# Tuning a minibinder against a cyanobacterial flavodoxin-like protein

The target is a flavodoxin-like fold domain-containing protein from Cyanophyceae, possibly a single domain of it. The binder is a 67-residue miniprotein. Every structure and binding effect here is computed rather than measured.

Target: MSQILHIDSSYSGSNSASRLLSVKFINAWKERHPEDLIIYRDLAKQPVQYINSTWVKAMDLLPEEYNPLQQEAMKESEMVLEEFLSVDRYVFAVPMYGFNVPAVFKAYIEHLIRPGRTYTIDETGLHGLVKEGKKMLVITSRGADYSPNSQKS

Starting binder: MSRPTPAERARLLALLQRVLGSDEPDEVDDDDPEVASYGPVTIYVFDLGGDNDDVDRIDRRLEELAA

The predicted pose of the binder on its target:
């Protein structure tokens, strides 16, 4: 039994190509692996809080040093990080808007850029700390700029 | 619909690299450039395009993700 984190970041709801394909993929996965648990998060419907100055200041402190505002800011951030770290596989649906990833997806990822938790830096460079053997499927599309009549630039 | 441009894909991958603690992919599959390893995580990218309706790509990704 494994756990899969399914992230949808489309603003278009049911009409998003990346959302529809990710749902098709997840349904096919459940047919083949009925014992696996799917954890679903729709970042457009329930976006995470943006990191802010309270969050940034808390990163310099031990949790026992947090004031009440820092405790609240770090609560959601820690839940997001623990969810990301806890699963075996990822299926991310990431449509492109305005030549970039959705803002809600970037906000989610910023909670995951965590020194000592997801990466570390030493004299030899940058090193990942995420558990070995994890696999991630990323499904991308051109969202808001897509047109049936568009020509390649 | 059309596939994301190489620049759009690169921006997505750069963001994931920051999470995974890797500046460049450790390994790229010569037979499938949409597969790369970033530190301890293997990433498969499934771009959507106008003619990109290959059912075999879905089945392949299911097998690769399950492995």
């Amino acid at each position: 039994m494994s756990q899969i984190l399914h992230i949808d970041s489309s603003y278009s709801g049911s009409n998003s190509a990346s959302r529809l394909l990710s749902v098709k993929f997840i349904n096919a996965w459940k047919e083949r692996h009925p014992e696996d648990l799917i954890i679903y998060r729709d970042l457009a419907k329930q976006p995470v809080q943006y990191i802010n100055s309270t969050w940034v200041k808390a990163m310099d402190l031990l949790p026992e040093e947090y004031n009440p505002l820092q405790q609240e800011a770090m609560k959601e951030s820690e839940m997001v990080l623990e969810e990301f770290l806890s699963v075996d596989r990822y299926v991310f649906a990431v449509p492109m808007y305005g030549f970039n990833v959705p803002a809600v997806f970037k906000a989610y990822i910023e909670h995951l850029i965590r020194p000592g938790r997801t990466y570390t830096i030493d004299e030899t460079g940058l090193h990942g700390l995420v558990k070995e053997g994890k696999k991630m499927l990323v499904i991308t599309s051109r969202g808001a700029d897509y047109s049936p009549n568009s020509q390649k630039s | 619909m059309s596939r994301p441009t190489p620049a759009e894909r690169a921006r997505l991958l750069a963001l994931l690299q920051r999470v995974l603690g890797s500046d460049e992919p450790d390994e790229v599959d010569d037979d499938d450039p949409e597969v790369a390893s970033y530190g301890p995580v293997t990433i498969y990218v499934f771009d959507l395009g106008g003619d990109n309706d290959d059912v075999d790509r879905i089945d392949r990704r299911l097998e690769e993700l399950a492995a």

The site centers on a target strand running from K134 to T140, which pairs with the binder's second strand through backbone hydrogen bonds. The binder's first helix covers a hydrophobic patch around target M96, V101, F105 and I109. Its second helix lies against target L21, F25 and W29.

Each mutant is made from, and compared with, the working design: the best one so far.

## T42Q and L65Q

With T42Q and L65Q, predicted association is less favorable than for the starting design. Binder Q42 keeps its backbone bonds to target K134 and M136. In the second helix, Q65 still meets target W29 and R89 but gives up leucine's contacts with F25, K135 and L137. A polar amide may suit this largely nonpolar surface poorly, though the replacements are not tested apart. Neither is kept.

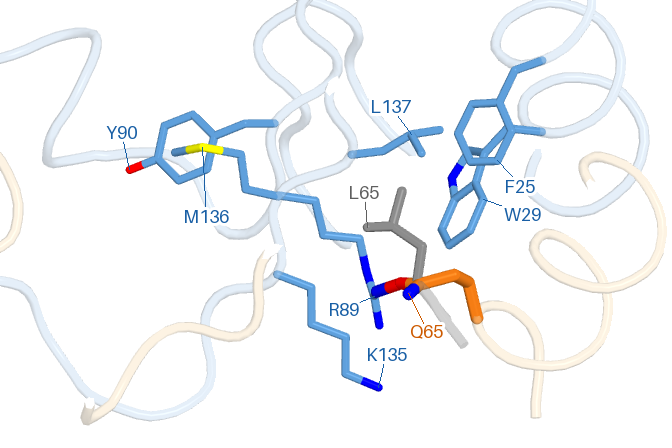
L65Q near target F25, W29, R89 and L137, with the old side chain gray, the new one orange and target residues blue. Here and below, any dashes link polar atoms that lie close in one sampled model; the discussion ignores those that don't recur across predictions.

## E8K, S22Q and L48F

Together, E8K, S22Q and L48F probably cost affinity in the model. Reversing the charge at binder position 8 removes a salt bridge to target R142. Binder F48, just past the second strand, loses leucine's contacts with target S18, I139 and S141, perhaps because the ring fits less well. Loop residue Q22 only skims the target. New salt bridges elsewhere apparently do not compensate, and the set is dropped.

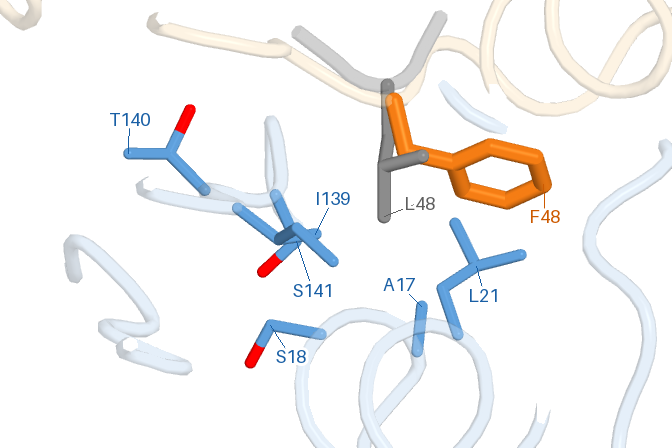
L48F beside target A17, S18, L21 and I139 to S141.

## A36V, P40S and D59E

Following A36V, P40S and D59E, predicted binding is enhanced. Unlike proline, binder S40 can donate hydrogen bonds, and it engages the backbone of target V130 and K131. In the second helix, the longer E59 trades a salt bridge to target R32 for one to K24 and also rests against L21. Binder V36 makes no lasting target contact. The credit cannot be divided, and all three enter the working design.

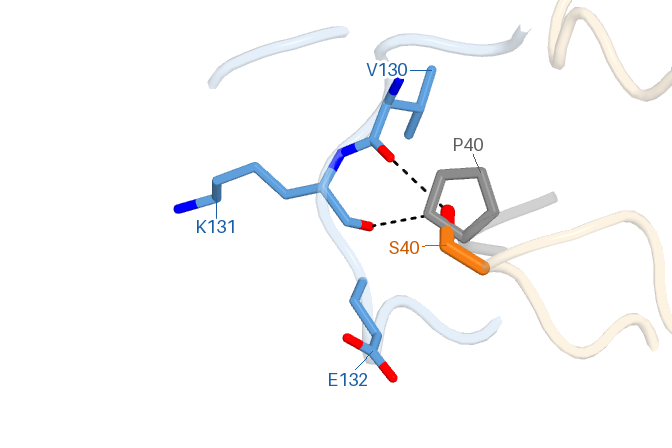
P40S beside target V130, K131 and E132.

## S2Q and V55L

Given S2Q and V55L, the mutant is expected to surpass the working design. Binder S2 has by now only a fleeting contact with target R142, whereas the longer glutamine hydrogen-bonds to it. Position 55 stays off the interface, so any contribution is presumably indirect, perhaps through leucine's greater preference for helices. Both are carried forward.

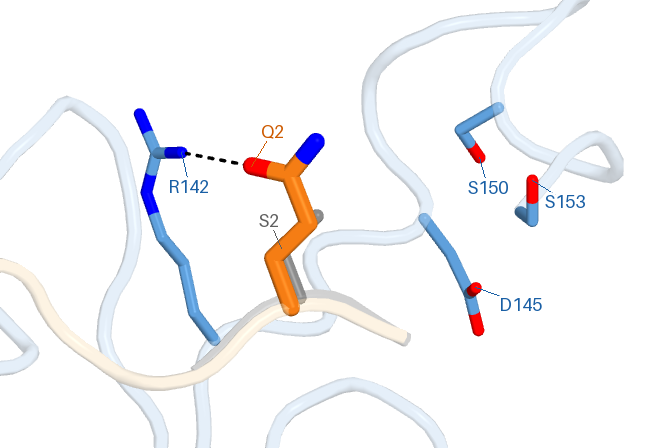
S2Q near target R142 and D145.

## Q2S and T42E

Computed binding deteriorates with Q2S and T42E. The restored binder S2 hydrogen-bonds to target R142, and E42 adds a salt bridge to target K135 while preserving the strand pairing. Binder V41 loses touch with target V130, but the contacts offer no clear explanation. An added salt bridge does not guarantee a predicted gain, and both replacements are discarded.

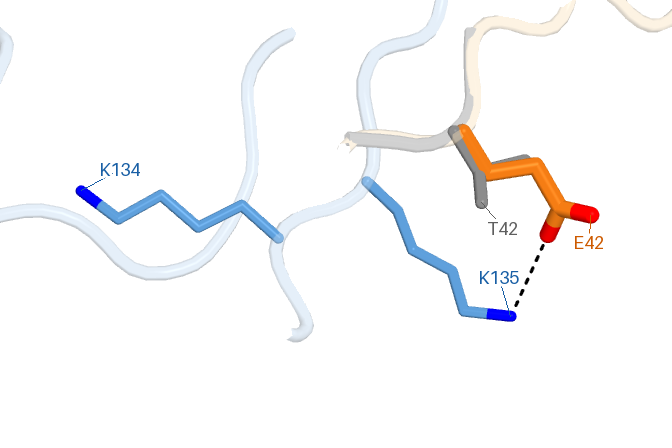
T42E beside target K134 and K135.

## S40K and D47E

For the binder carrying S40K and D47E, predicted association is on par with the working design. Binder K40 exchanges a hydrogen bond to the target V130 backbone for a salt bridge to E132. On the second strand, E47 touches target T140 but lacks aspartate's hydrogen bond to it. The changes may be minor or may offset each other, and neither is adopted.

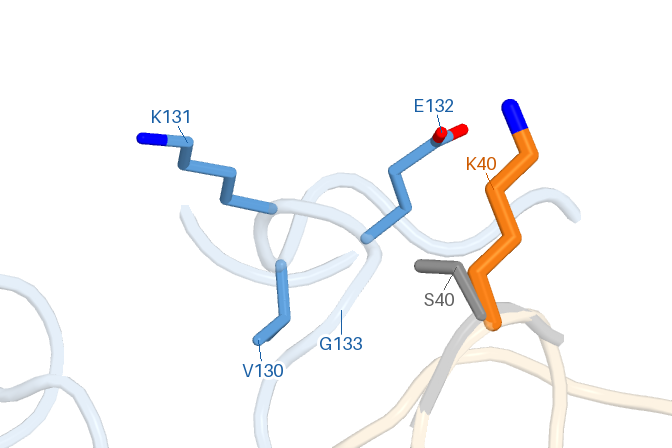
S40K beside target V130 to G133.

## L12A and L65F

The model points to a large loss of affinity for L12A with L65F. Binder L12 nestles among target M96, V101 and F105, which alanine can hardly reach. Binder F65 gains broad contact, including target F25, W29 and L137, while L15 and L16 in the first helix lose contacts. A gap under that helix is a plausible cause, although the ring could also disturb the fit. The pair is rejected.

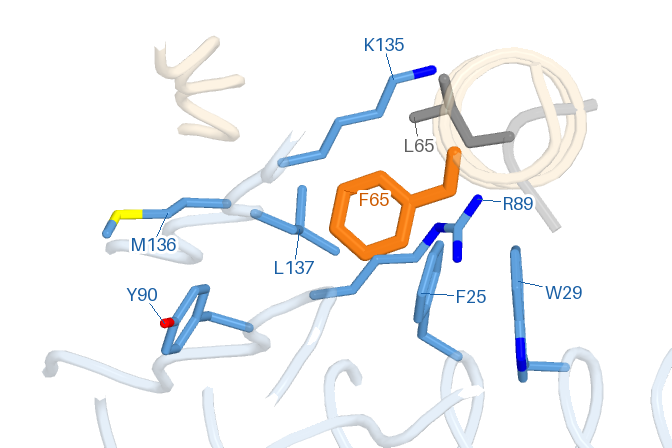
L65F near target F25, W29, R89 and L137, with the old binder laid onto the new pose.

## V41L

After V41L, predicted binding is reduced. At the start of the binder's second strand, valine touches target V130 and K134, but leucine retains only K134. Neighboring binder S40 also loses its bond to the V130 backbone. The compact, strand-favoring valine seems to fit this junction better, and it stays.

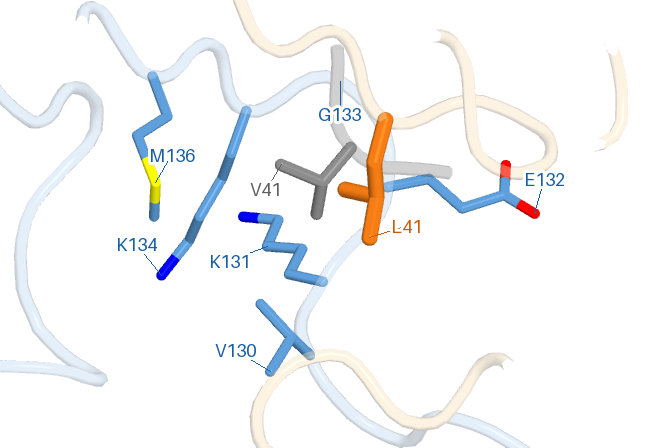
V41L beside target V130 to K134 and M136.

## T42V and F46L

With T42V and F46L, the mutant is expected to fall short of the working design. Both strand positions keep their backbone bonds, and binder L46 still touches target L137. Elsewhere, binder L62 loses target L137 and binder P4 loses target R142. The ring at 46 may help support its neighbors, but the direct contacts leave the result unexplained. Neither replacement is retained.

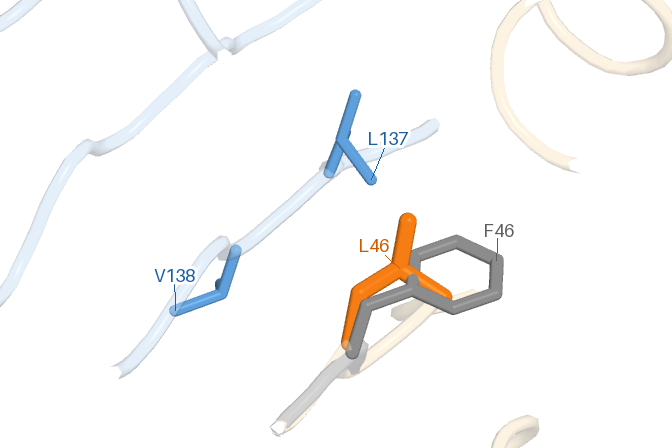
F46L beside target L137 and V138.

## L65T

Modelled binding deteriorates sharply with L65T. Binder L65 only brushes target F25 and W29 in the working design, and T65 instead makes a backbone hydrogen bond to target R89. Adjacent binder A66 loses its contacts with target A28 and H33. Threonine's branching close to the backbone suits helices poorly, so it may unsettle this helix end. Leucine remains.

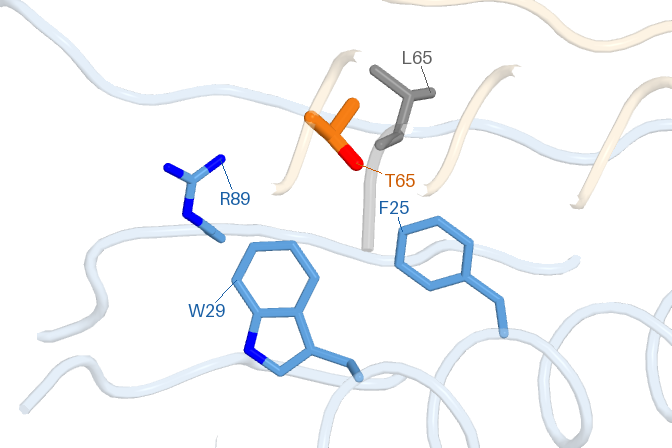
L65T near target F25, W29 and R89.

## A67Y

With A67Y, predicted association roughly matches the working design. The binder's terminal alanine hardly reaches target R32 and H33, while tyrosine leans on R32 and forms a backbone hydrogen bond to H33. Contacts at a potentially mobile chain end may be worth little. The replacement is not kept.

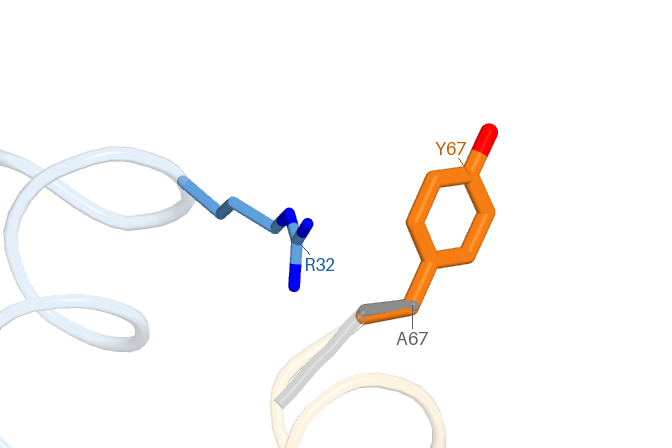
A67Y beside target R32.

## S40K

On its own, S40K probably makes no real difference to computed affinity. The binder again swaps a hydrogen bond to the target V130 backbone for a salt bridge to E132. This looks like an even trade, consistent with the earlier mutant that also carries D47E. Serine stays.

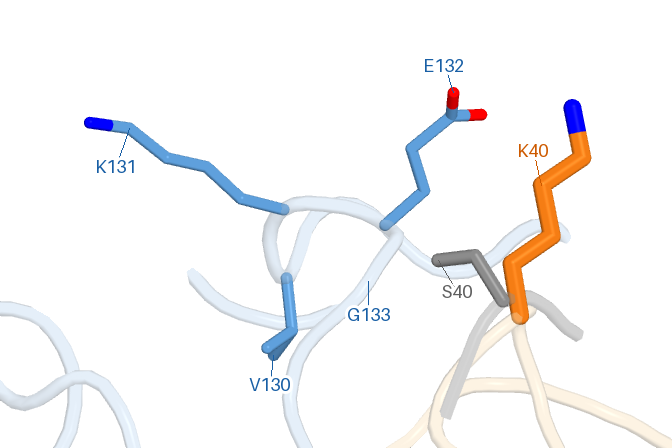
S40K alone, beside target V130 to G133.

## D23I

Following D23I, predicted binding is greatly reduced. Binder D23, in the loop after the first helix, lies against target L126 and hydrogen-bonds to its backbone. Isoleucine cannot supply that side-chain bond and makes only glancing contact, while binder V41 loses target V130. Aspartate may both anchor and shape this loop, so a nearby target leucine need not call for a hydrophobic partner. D23 is retained.

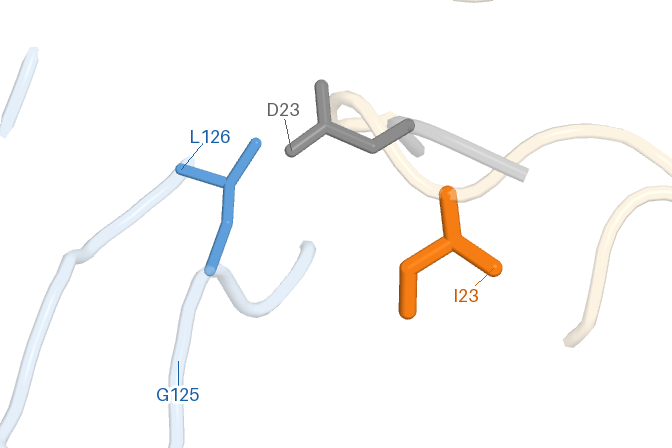
D23I beside target G125 and L126.

## Y38I

Given Y38I, the mutant is expected to outperform the working design. Neither side chain at this position in the binder's first strand has a persistent target contact. Nearby, binder V41 trades target V130 for K135, and binder S40 loses its backbone bond to target G133. These shifts do not explain the gain, though isoleucine may steady the binder's own sheet. Y38I joins the working design.

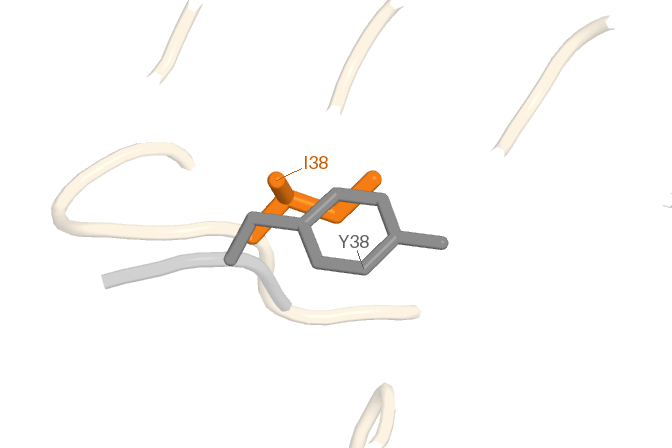
Y38I, with no target residue close enough to be drawn.

## L62I

Predicted binding declines with L62I. In the binder's second helix, leucine touches target L21, F25 and L137. Isoleucine keeps F25 but otherwise meets A28, W29 and R32, and binder E59 loses its salt bridge to target K24. Moving the side-chain branch appears to reseat the helix, even though size is unchanged. Leucine is kept.

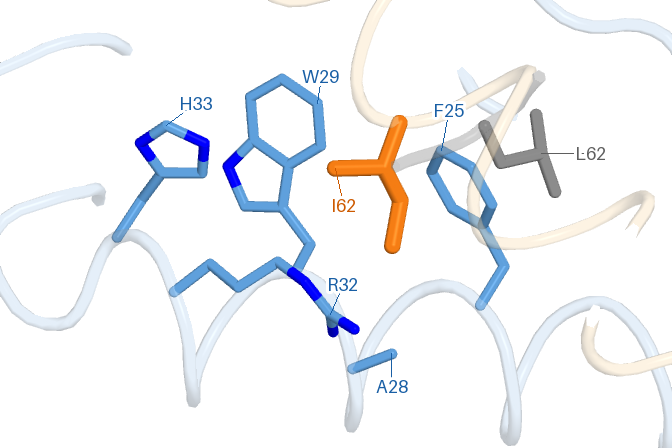
L62I near target F25, A28, W29 and R32, with the old binder laid onto the new pose.

## L15R

For the binder carrying L15R, modelled association is less favorable than for the working design. Arginine gains a hydrogen bond to target N100 but loses leucine's contact with I109, and binder L12 parts from target F105. A positive charge on this hydrophobic patch, next to target K106, is likely a poor match. The replacement is dropped.

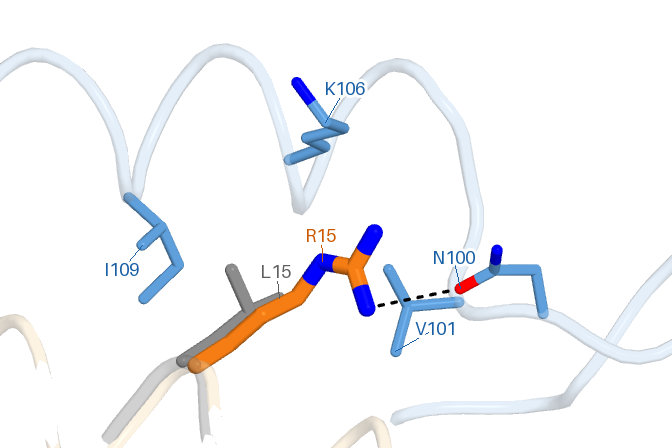
L15R among target N100, V101, K106 and I109.

## The resulting design

The best design overall is the Y38I mutant, which also carries S2Q, A36V, P40S, V55L and D59E. It is predicted to bind far better than the starting design, with a confidently modelled interface.

Final binder: MQRPTPAERARLLALLQRVLGSDEPDEVDDDDPEVVSIGSVTIYVFDLGGDNDDLDRIERRLEELAA

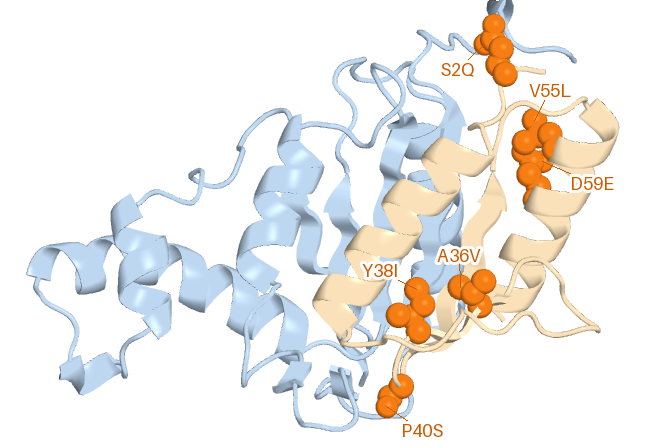
The whole final complex, with the target pale blue, the binder pale orange and side chains that differ from the start as orange spheres.

## What this target wants

The predictions favor a binder whose strand, through T42, Y44, F46 and L48, pairs with the target backbone from K134 to T140, flanked by well-fitted hydrophobic side chains. In the first helix, leucine is favored at 15 and probably at 12, facing target V101 and its neighbors. In the second, leucine beats isoleucine at 62 and threonine at 65. Valine beats leucine at 41.

Around this core, the models support aspartate at binder position 23 by target L126. The best design also places E8 against target R142 and E59 against target K24, though neither is tested alone. Position 40 accepts serine or lysine, and 67 accepts alanine or tyrosine. Positions off the interface deserve attention too, as isoleucine at 38 shows.

The predictions argue against putting charge on the hydrophobic patch, placing threonine or isoleucine at the second helix's contact leucines, or making position 23 hydrophobic. New salt bridges and extra contacts are not, by themselves, a reliable sign of better predicted binding.